User: A tyrosine on one strand of my target, a thioredoxin-dependent peroxiredoxin from Phycisphaerae, sits among several side chains of a 71-residue minibinder.

Target sequence: MPLLKVGAKIPAFLLKDSKGKAFGSSDLKGRYCVIYFYPRDDTPGCTMEACEFRDLSKTFEKLDVEIFGVSSDSADSHVKFSDKFSLNFRLIVDTPDKLGRSPFAMKLGVWQRKIMYGKNYMGVVRTTFLISPVGTVAQRWDKVKPEGHAKEVAQTIADLKKGVKAIKRAANKVAAQEKKSKAAK

Starting binder: ELFADEVVDTPRELRRFLRRKGRQVRRRYGRFIFEQFKRFFRREYRAWRREGRGRISLAEFFREAYREAFR

A model of the two together, with the target as the first chain:
């Protein structure tokens, strides 16, 4: 499957986090959400990425954005990973299918061909989606390098929200001007 | 011994490379990520010995495994 494009609606899904709480497409409505896919719990790159998102939690809270990390590790693995590094956001279980594939990663096009040690594998490519309050992909980061990524995401969201506020102010000024013109008649 | 079991079988140049990269990892990211790095290398080295030895060299394996640990 190709990567889900910027502007596309996220397809319907229903998953569970590490604590068994439901996480579905309906949970994405009404706010910006970051969904980042990583290969495996408790590895150097994945830990750096998770800890950097954790360290920027106040920034993401101020931006009214929720962070979700996704991998095919078990709920128990996610709990251990989260406890070990004091993570403060939800980790989602992309339960492997009968062929050992990651169904949610596949649905979004994140499950791709990789070459490791001279062999072809299929696996998760480190990918981050920013989902808009109406359930569309607002931004996507491909083949992510963990170091510095969380800051890059936070900055992009801040910039996007500044642009949205500017558009709303302009629209409000136009509406107010039209009211004044009608009243002057 | 952090690398004792895994590093004993590596060529001298690769051992030096691993020691340098291990020190860089520990200095930059701390002891937890350093321990993850060692565990990851141990696992991948065992897999390479079983499946990949004829496909890529030991030097190529270490470069790929290091890159993958932080990719």
């Amino acid at each position: 499957m190709p990567l889900l494009k910027v502007g596309a609606k996220i397809p319907a899904f229903l998953l569970k986090d590490s604590k068994g709480k439901a996480f579905g497409s309906s949970d994405l409505k009404g706010r910006y959400c970051v969904i980042y896919f990583y290969p495996r719990d408790d590895t150097p790159g994945c830990t750096m990425e998770a800890c950097e998102f954790r360290d920027l939690s106040k920034t993401f809270e101020k931006l009214d954005v929720e962070i979700f990390g996704v991998s095919s590790d078990s709920a128990d693995s996610h709990v251990k990973f989260s406890d070990k590094f004091s993570l403060n956001f939800r980790l989602i279980v992309d339960t492997p299918d009968k062929l050992g594939r990651s169904p949610f990663a596949m649905k979004l096009g994140v499950w791709q061909r990789k070459i490791m040690y001279g062999k072809n594998y299929m696996g998760v490519v480190r990918t981050t989606f920013l989902i808009s309050p109406v359930g569309t992909v607002a931004q996507r980061w491909d083949k992510v390098k963990p170091e510095g990524h969380a800051k890059e995401v936070a900055q992009t969201i801040a910039d996007l929200k500044k642009g949205v506020k500017a558009i709303k102010r302009a629209a409000n000024k136009v509406a107010a001007q039209e009211k004044k013109s009608k009243a002057a008649k | 011994e952090l690398f004792a079991d895994e590093v004993v079988d590596t060529p001298r140049e690769l051992r030096r490379f691993l020691r340098r990269k291990g020190r860089q990892v520990r200095r930059r990211y701390g002891r937890f990520i350093f321990e993850q790095f060692k565990r990851f290398f141990r696992r991948e080295y065992r897999a390479w010995r079983r499946e990949g030895r004829g496909r890529i060299s030991l030097a190529e394996f270490f470069r790929e495994a290091y890159r993958e640990a932080f990719r």

How do they meet?

Reply: The binder's second and third helices and the loop between them surround that residue, target Tyr117. The binder also covers the target's Asp42 to Met48 stretch, where a loop enters a helix. All structures and binding effects here are computed predictions, not experimental results. Each candidate edits the parent sequence, meaning the best binder so far.

User: What happens with phenylalanine 32 to glutamate, glutamine 36 to leucine, phenylalanine 61 to leucine and arginine 71 to glutamine?

Reply: Binder Phe32 and Phe61 rest against target Phe85 and Tyr117, respectively. Binder Gln36 hydrogen-bonds to target Asp42 and Thr47, and the Arg71 backbone to target Arg126. Predicted affinity is lower. No reliable pose emerges, though losing hydrogen bonds and aromatic packing could contribute.

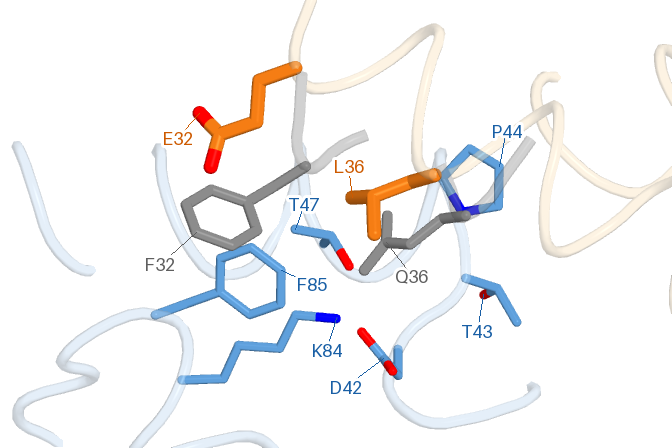
Glutamine 36 to leucine and phenylalanine 32 to glutamate near target Asp42, Thr47 and Phe85, with old side chains gray, new ones orange and target residues blue. The close-ups each come from a single predicted structure, whose polar contacts are dashed; the text goes by what most predictions agree on, which may be fewer bonds.

User: And glutamate 44 to arginine, isoleucine 56 to valine, glutamate 64 to aspartate and alanine 69 to glycine?

Reply: The first three touch target Tyr117, both glutamates making hydrogen bonds, while binder Ala69 meets target Pro44 and Gly45. The calculation disfavors this candidate. Its placement is uncertain, but the edits may loosen the enclosure around the tyrosine.

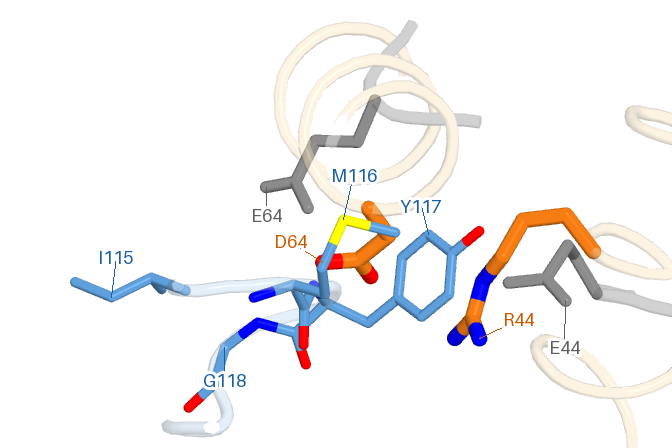
Glutamate 64 to aspartate and glutamate 44 to arginine, overlaid on the parent's pose near target Tyr117.

User: What about phenylalanine 61 to tyrosine, glutamate 64 to arginine, alanine 69 to glycine and phenylalanine 70 to valine?

Reply: The first two contact target Tyr117 and the others target Pro44, with binder Phe70 also reaching target Met48. Predicted affinity drops, so the starting binder remains the parent. There is no dependable pose; smaller side chains might leave the proline and methionine less covered.

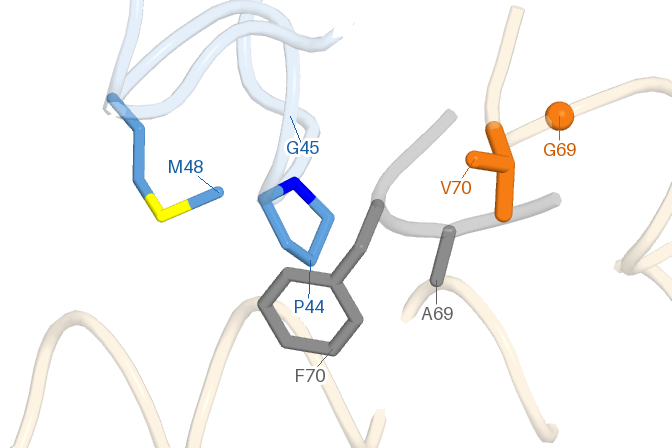
Phenylalanine 70 to valine and alanine 69 to glycine, overlaid on the parent's pose near target Pro44 and Met48.

User: How about phenylalanine 32 to valine, glutamine 36 to asparagine and arginine 39 to glutamate?

Reply: Binder Phe32 touches target Phe85, and binder Gln36 bonds to target Asp42 and Thr47. Binder Arg39 forms a salt bridge with that aspartate but lies near the positive target Lys84. This candidate is strongly favored by the calculation and becomes the parent sequence.

Binder Val32 keeps its packing partner, the shorter Asn36 keeps both hydrogen-bond partners, and Glu39 pairs with target Lys84, despite the like charge of Asp42 nearby. Binder Phe40 gains contact with target Pro44, while binder Glu51 loses a salt bridge to target Lys119. Smaller side chains and the new charge pairing may seat the second helix better, though no edit is isolated.

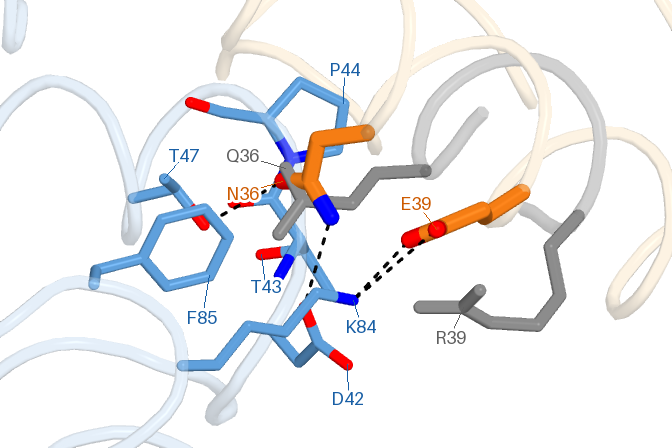
Glutamine 36 to asparagine and arginine 39 to glutamate near target Asp42, Thr47 and Lys84.

User: What follows from valine 32 to arginine, asparagine 36 to leucine, lysine 38 to tyrosine and alanine 65 to valine?

Reply: Binder Val32 and Asn36 hold the contacts just described, Lys38 has no steady partner, and Ala65 grazes target Tyr117. Predicted affinity is much lower. Binder Arg32 bonds to the backbone of target Lys84, whose salt bridge to binder Glu39 disappears. Binder Leu36 fits against target Asp42 and Thr47 without hydrogen bonds, suggesting that nonpolar contact is a poor substitute here.

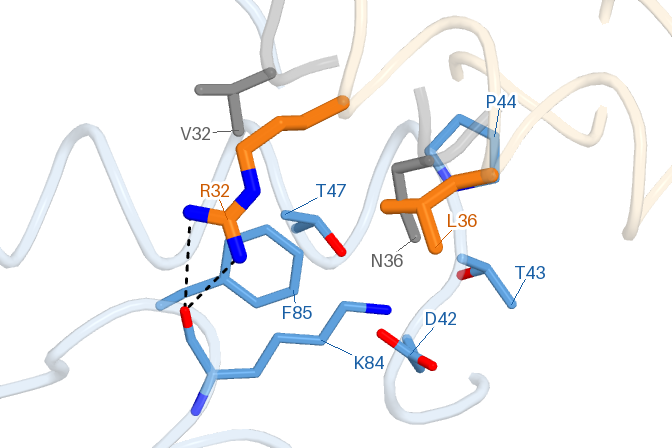
Asparagine 36 to leucine and valine 32 to arginine near target Thr47, Lys84 and Phe85.

User: And asparagine 36 to tryptophan, arginine 43 to histidine and alanine 65 to tryptophan?

Reply: Binder Asn36 and Arg43 both hydrogen-bond to target Asp42, and binder Ala65 lies at the edge of target Tyr117. The calculation strongly disfavors the combination. It yields no trustworthy pose; the bulky tryptophans may crowd the interface.

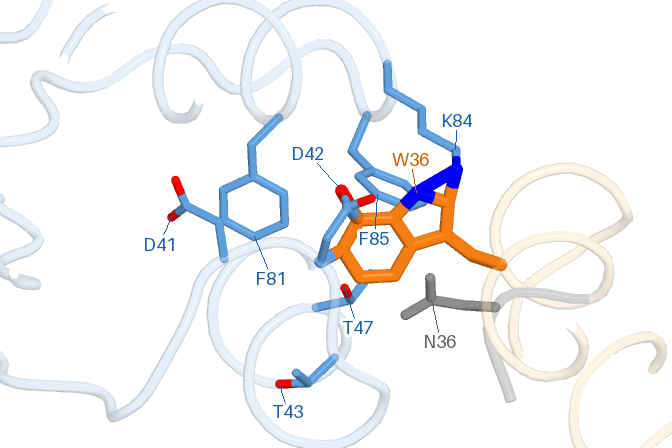
Asparagine 36 to tryptophan near target Asp42, Thr47 and Phe85.

User: Consider tyrosine 29 to arginine, arginine 43 to asparagine, phenylalanine 61 to glycine and glutamate 68 to isoleucine.

Reply: In order, the old residues meet target Met48 and Glu147, the Asp42 backbone, Tyr117 lightly, and Met116. Predicted affinity falls sharply. Binder Arg29 gains a salt bridge to target Glu147 and binder Ile68 touches target Met116 and Tyr117, but binder Asn43 has no steady contact. That loss, or glycine destabilizing the third helix, may outweigh the gains.

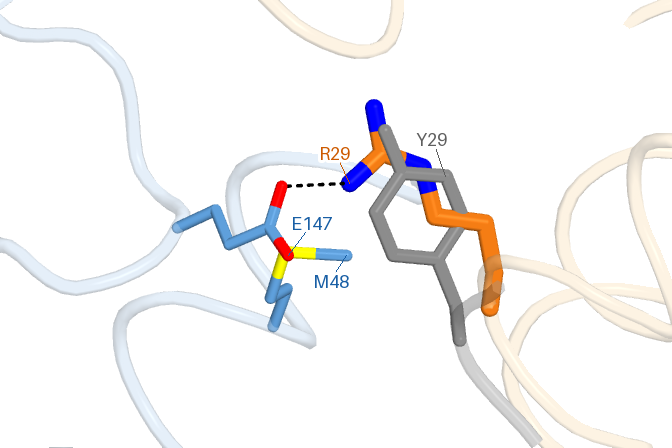
Tyrosine 29 to arginine near target Met48 and Glu147.

User: What of asparagine 36 to isoleucine, isoleucine 56 to valine and glutamate 64 to leucine?

Reply: Binder Asn36 links target Asp42 and Thr47. The other two lean on target Tyr117, the glutamate also bonding to its backbone. This candidate is heavily disfavored. Its geometry is unresolved, but none of the new side chains can hydrogen-bond, a plausible cost.

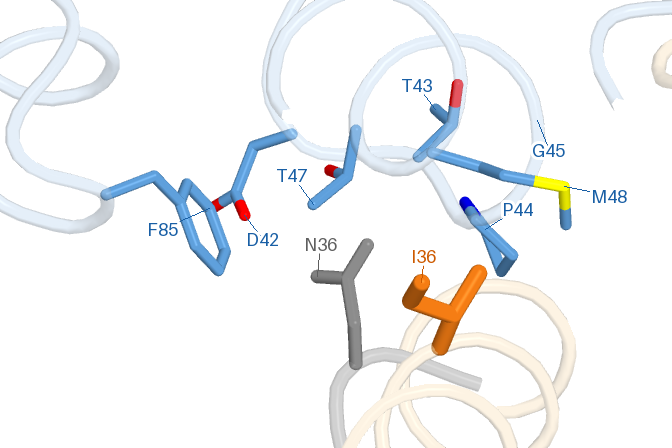
Asparagine 36 to isoleucine, overlaid on the parent's pose near target Asp42 and Thr47.

User: How do asparagine 36 to glutamate, glutamate 39 to arginine, arginine 49 to leucine and alanine 65 to glycine fare?

Reply: Binder Asn36 bonds to target Asp42 and Thr47, and binder Glu39 pairs with target Lys84; the others make little or no contact. Predicted affinity is far lower. With no reliable pose, one can only infer that placing like charges beside target Asp42 and Lys84 hurts.

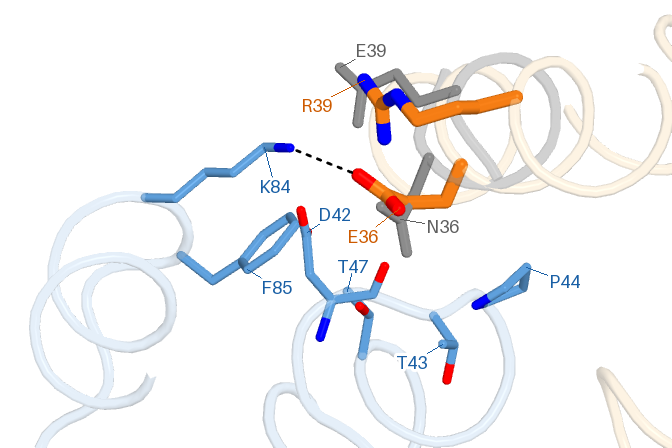
Asparagine 36 to glutamate and glutamate 39 to arginine near target Asp42 and Lys84.

User: And asparagine 36 to serine, phenylalanine 61 to tyrosine and arginine 71 to lysine?

Reply: Besides the asparagine's hydrogen bonds, these involve binder Phe61, which brushes target Tyr117, and binder Arg71, which bonds to target Ile115 and Arg126. Although conservative, the set is strongly disfavored by the calculation. The pose is uncertain; serine may be too short to reach both of the asparagine's partners.

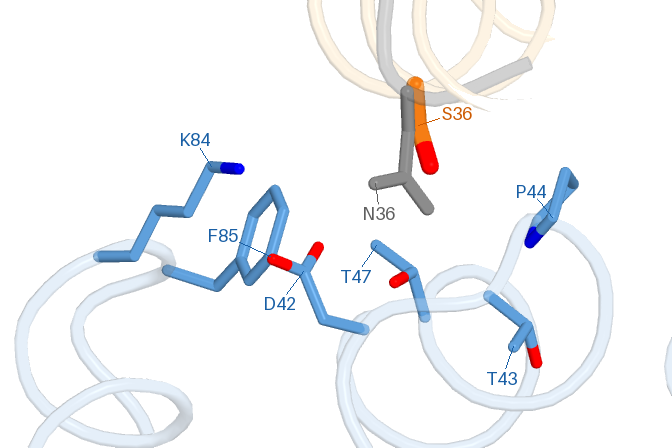
Asparagine 36 to serine near target Asp42 and Thr47.

User: What about arginine 28 to lysine, valine 32 to alanine, glutamate 60 to aspartate and arginine 71 to glutamate?

Reply: Binder Arg28 pairs with target Glu147, Val32 touches target Phe85, Glu60 has no steady partner, and Arg71 bonds to target Ile115 and Arg126. Predicted affinity comes out much lower. Binder Lys28 and Ala32 keep those partners, but Glu71 only skims the target. Losing the terminal hydrogen bonds may matter, as may alanine's smaller surface.

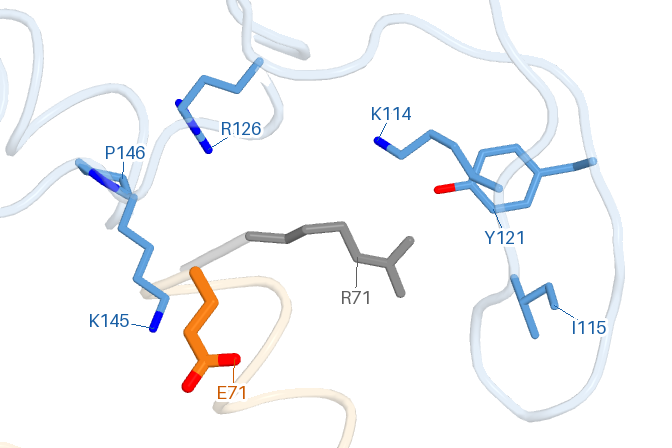
Arginine 71 to glutamate near target Lys114, Ile115 and Arg126.

User: Suppose the edits are tyrosine 29 to lysine, phenylalanine 40 to glutamine and phenylalanine 61 to glutamine.

Reply: Binder Tyr29 lies against target Met48 and Glu147, Phe40 covers target Thr43 and Pro44, and Phe61 grazes target Tyr117. The calculation disfavors this by a wide margin. No clear pose results; removing these rings could weaken both the interface and the binder's own core.

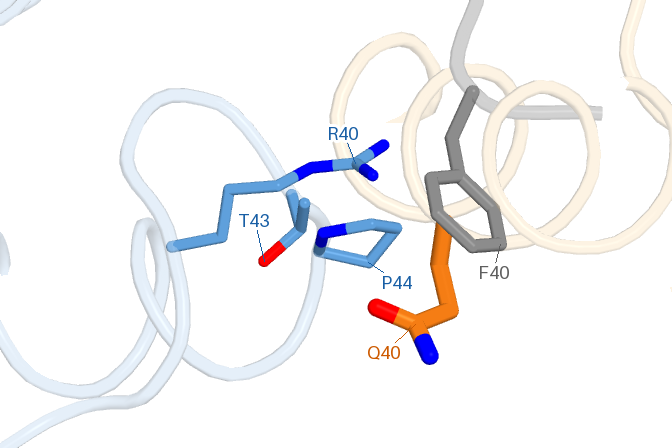
Phenylalanine 40 to glutamine, overlaid on the parent's pose near target Thr43 and Pro44.

User: And phenylalanine 61 to leucine, glutamate 64 to arginine, alanine 65 to tyrosine and alanine 69 to valine?

Reply: The first three border target Tyr117. Binder Ala69 touches target Pro44 and bonds backbone to backbone with target Gly45. Predicted affinity is far lower. The arrangement is undetermined, but larger residues replacing the alanines might push the third helix away.

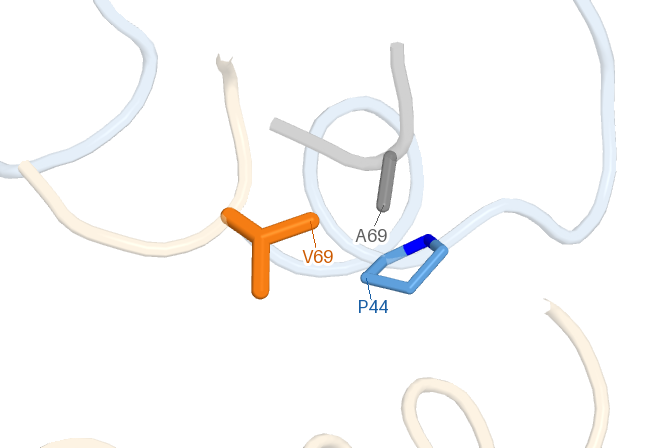
Alanine 69 to valine, overlaid on the parent's pose near target Pro44.

User: What comes of isoleucine 33 to valine, asparagine 36 to leucine and glutamate 60 to aspartate?

Reply: Binder Ile33 sits against target Thr47 and Met48, Asn36 bonds to target Asp42 and Thr47, and Glu60 lacks a steady contact. The candidate is strongly disfavored and cannot be placed reliably. Since the other edits are mild, losing the asparagine's amide is the likeliest cause.

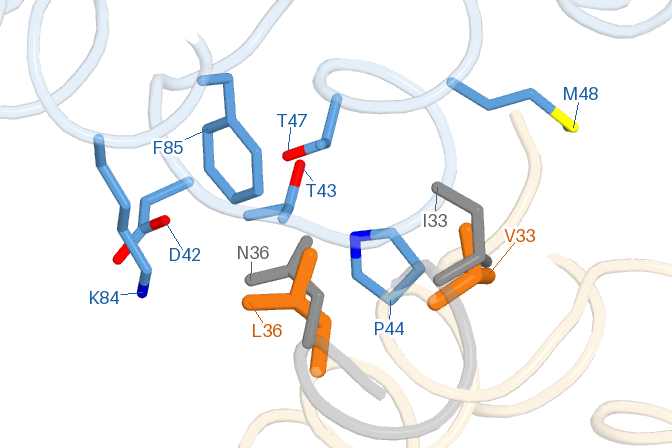
Asparagine 36 to leucine and isoleucine 33 to valine near target Asp42, Thr47 and Met48.

User: How about threonine 10 to tyrosine, phenylalanine 37 to leucine, glycine 54 to arginine and arginine 71 to aspartate?

Reply: Binder Thr10 and Gly54 have no steady target contact, and Phe37 touches target Pro44. Binder Arg71 bonds to target Ile115 and Arg126 but sits near the positive target Lys114. Predicted affinity is higher, making this the parent sequence.

Binder Leu37 still meets target Pro44, now joined by binder Asn36, and binder Ala65 settles against target Tyr117. Binder Asp71 keeps the backbone bond to target Arg126, while binder Tyr10 and Arg54 remain without partners. Relieving repulsion may help, provided that bond survives, which it does not in the glutamate candidate. No single edit can take the credit.

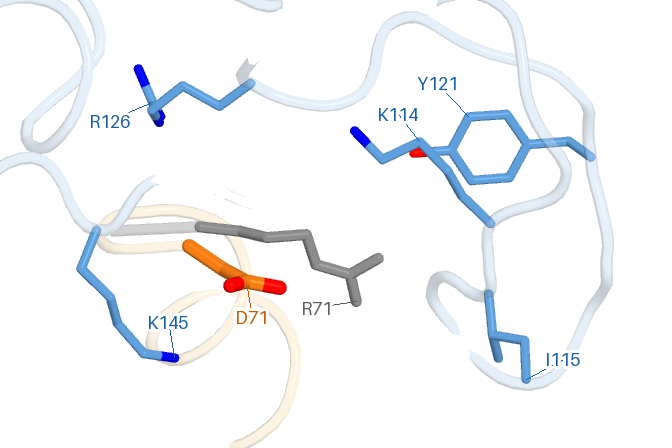
Arginine 71 to aspartate near target Lys114 and Arg126.

User: And asparagine 36 to glutamine, leucine 37 to phenylalanine, glutamate 39 to arginine and aspartate 71 to arginine?

Reply: In order, the parent's residues engage target Asp42 and Thr47, Pro44, Lys84, and Arg126. Restoring these starting residues is strongly disfavored by the calculation. Binder Gln36 still hydrogen-bonds, but Arg39 and Arg71 again approach target Lys84 and Lys114, and binder Ile33 loses target Met48. Repulsion and shifted packing are plausible causes. Binder Val32 remains, so it seems insufficient by itself to explain the earlier gain.

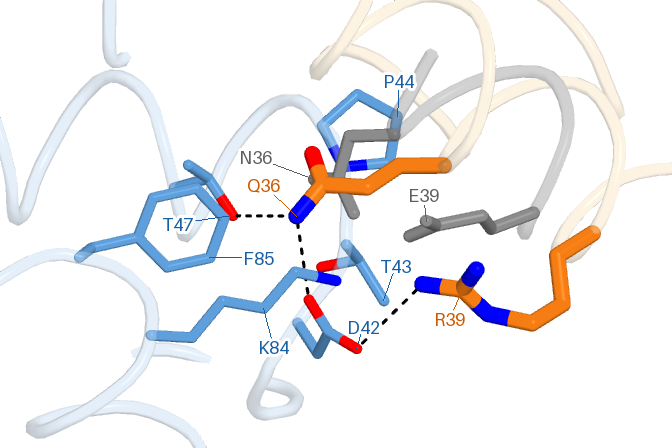
Asparagine 36 to glutamine and glutamate 39 to arginine near target Asp42, Thr47 and Lys84.

User: Which design is best overall, and what does this target want?

Reply: The best is the current parent sequence: ELFADEVVDYPRELRRFLRRKGRQVRRRYGRVIFENLKEFFRREYRAWRREGRRRISLAEFFREAYREAFD

It carries Tyr10, Val32, Asn36, Leu37, Glu39, Arg54 and Asp71, with a confidently modelled interface and much higher predicted affinity than the start.

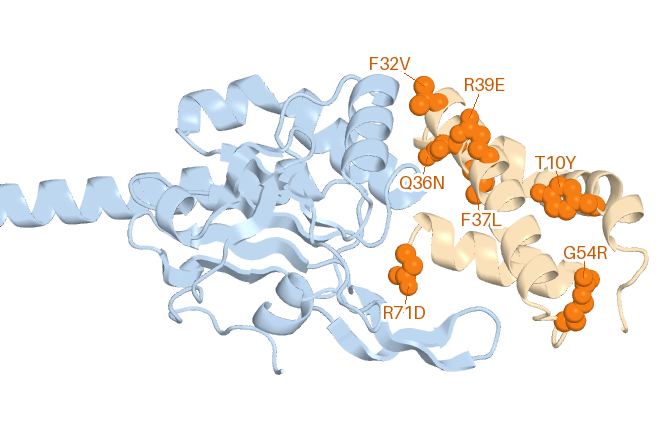
The final complex, with the target pale blue, the binder pale orange and side chains that differ from the start as orange spheres.

Because the edits come in groups, preferences at single positions are inferences. The predictions favor a short amide at binder position 36, bonding to target Asp42 and Thr47. Around it, they favor hydrophobic or aromatic side chains at binder positions 29, 33, 37, 40 and 70, covering target Pro44, Thr47 and Met48, plus valine at 32 against target Phe85.

They also favor enclosing target Tyr117 with binder Ile56, Phe61 and Ala65, alongside hydrogen bonds from binder Glu44 and Glu64, and keeping a small Ala69 beside target Gly45. The preferred charges are binder Arg28 opposite target Glu147, Glu39 opposite target Lys84, and a terminal aspartate whose backbone reaches target Arg126.

The predictions disfavor combinations that replace binder Asn36, put glycine or added bulk at the third helix's alanines, strip the rings from positions 29, 40 or 70, or return positive charges to the neighborhood of target Lys84 and Lys114.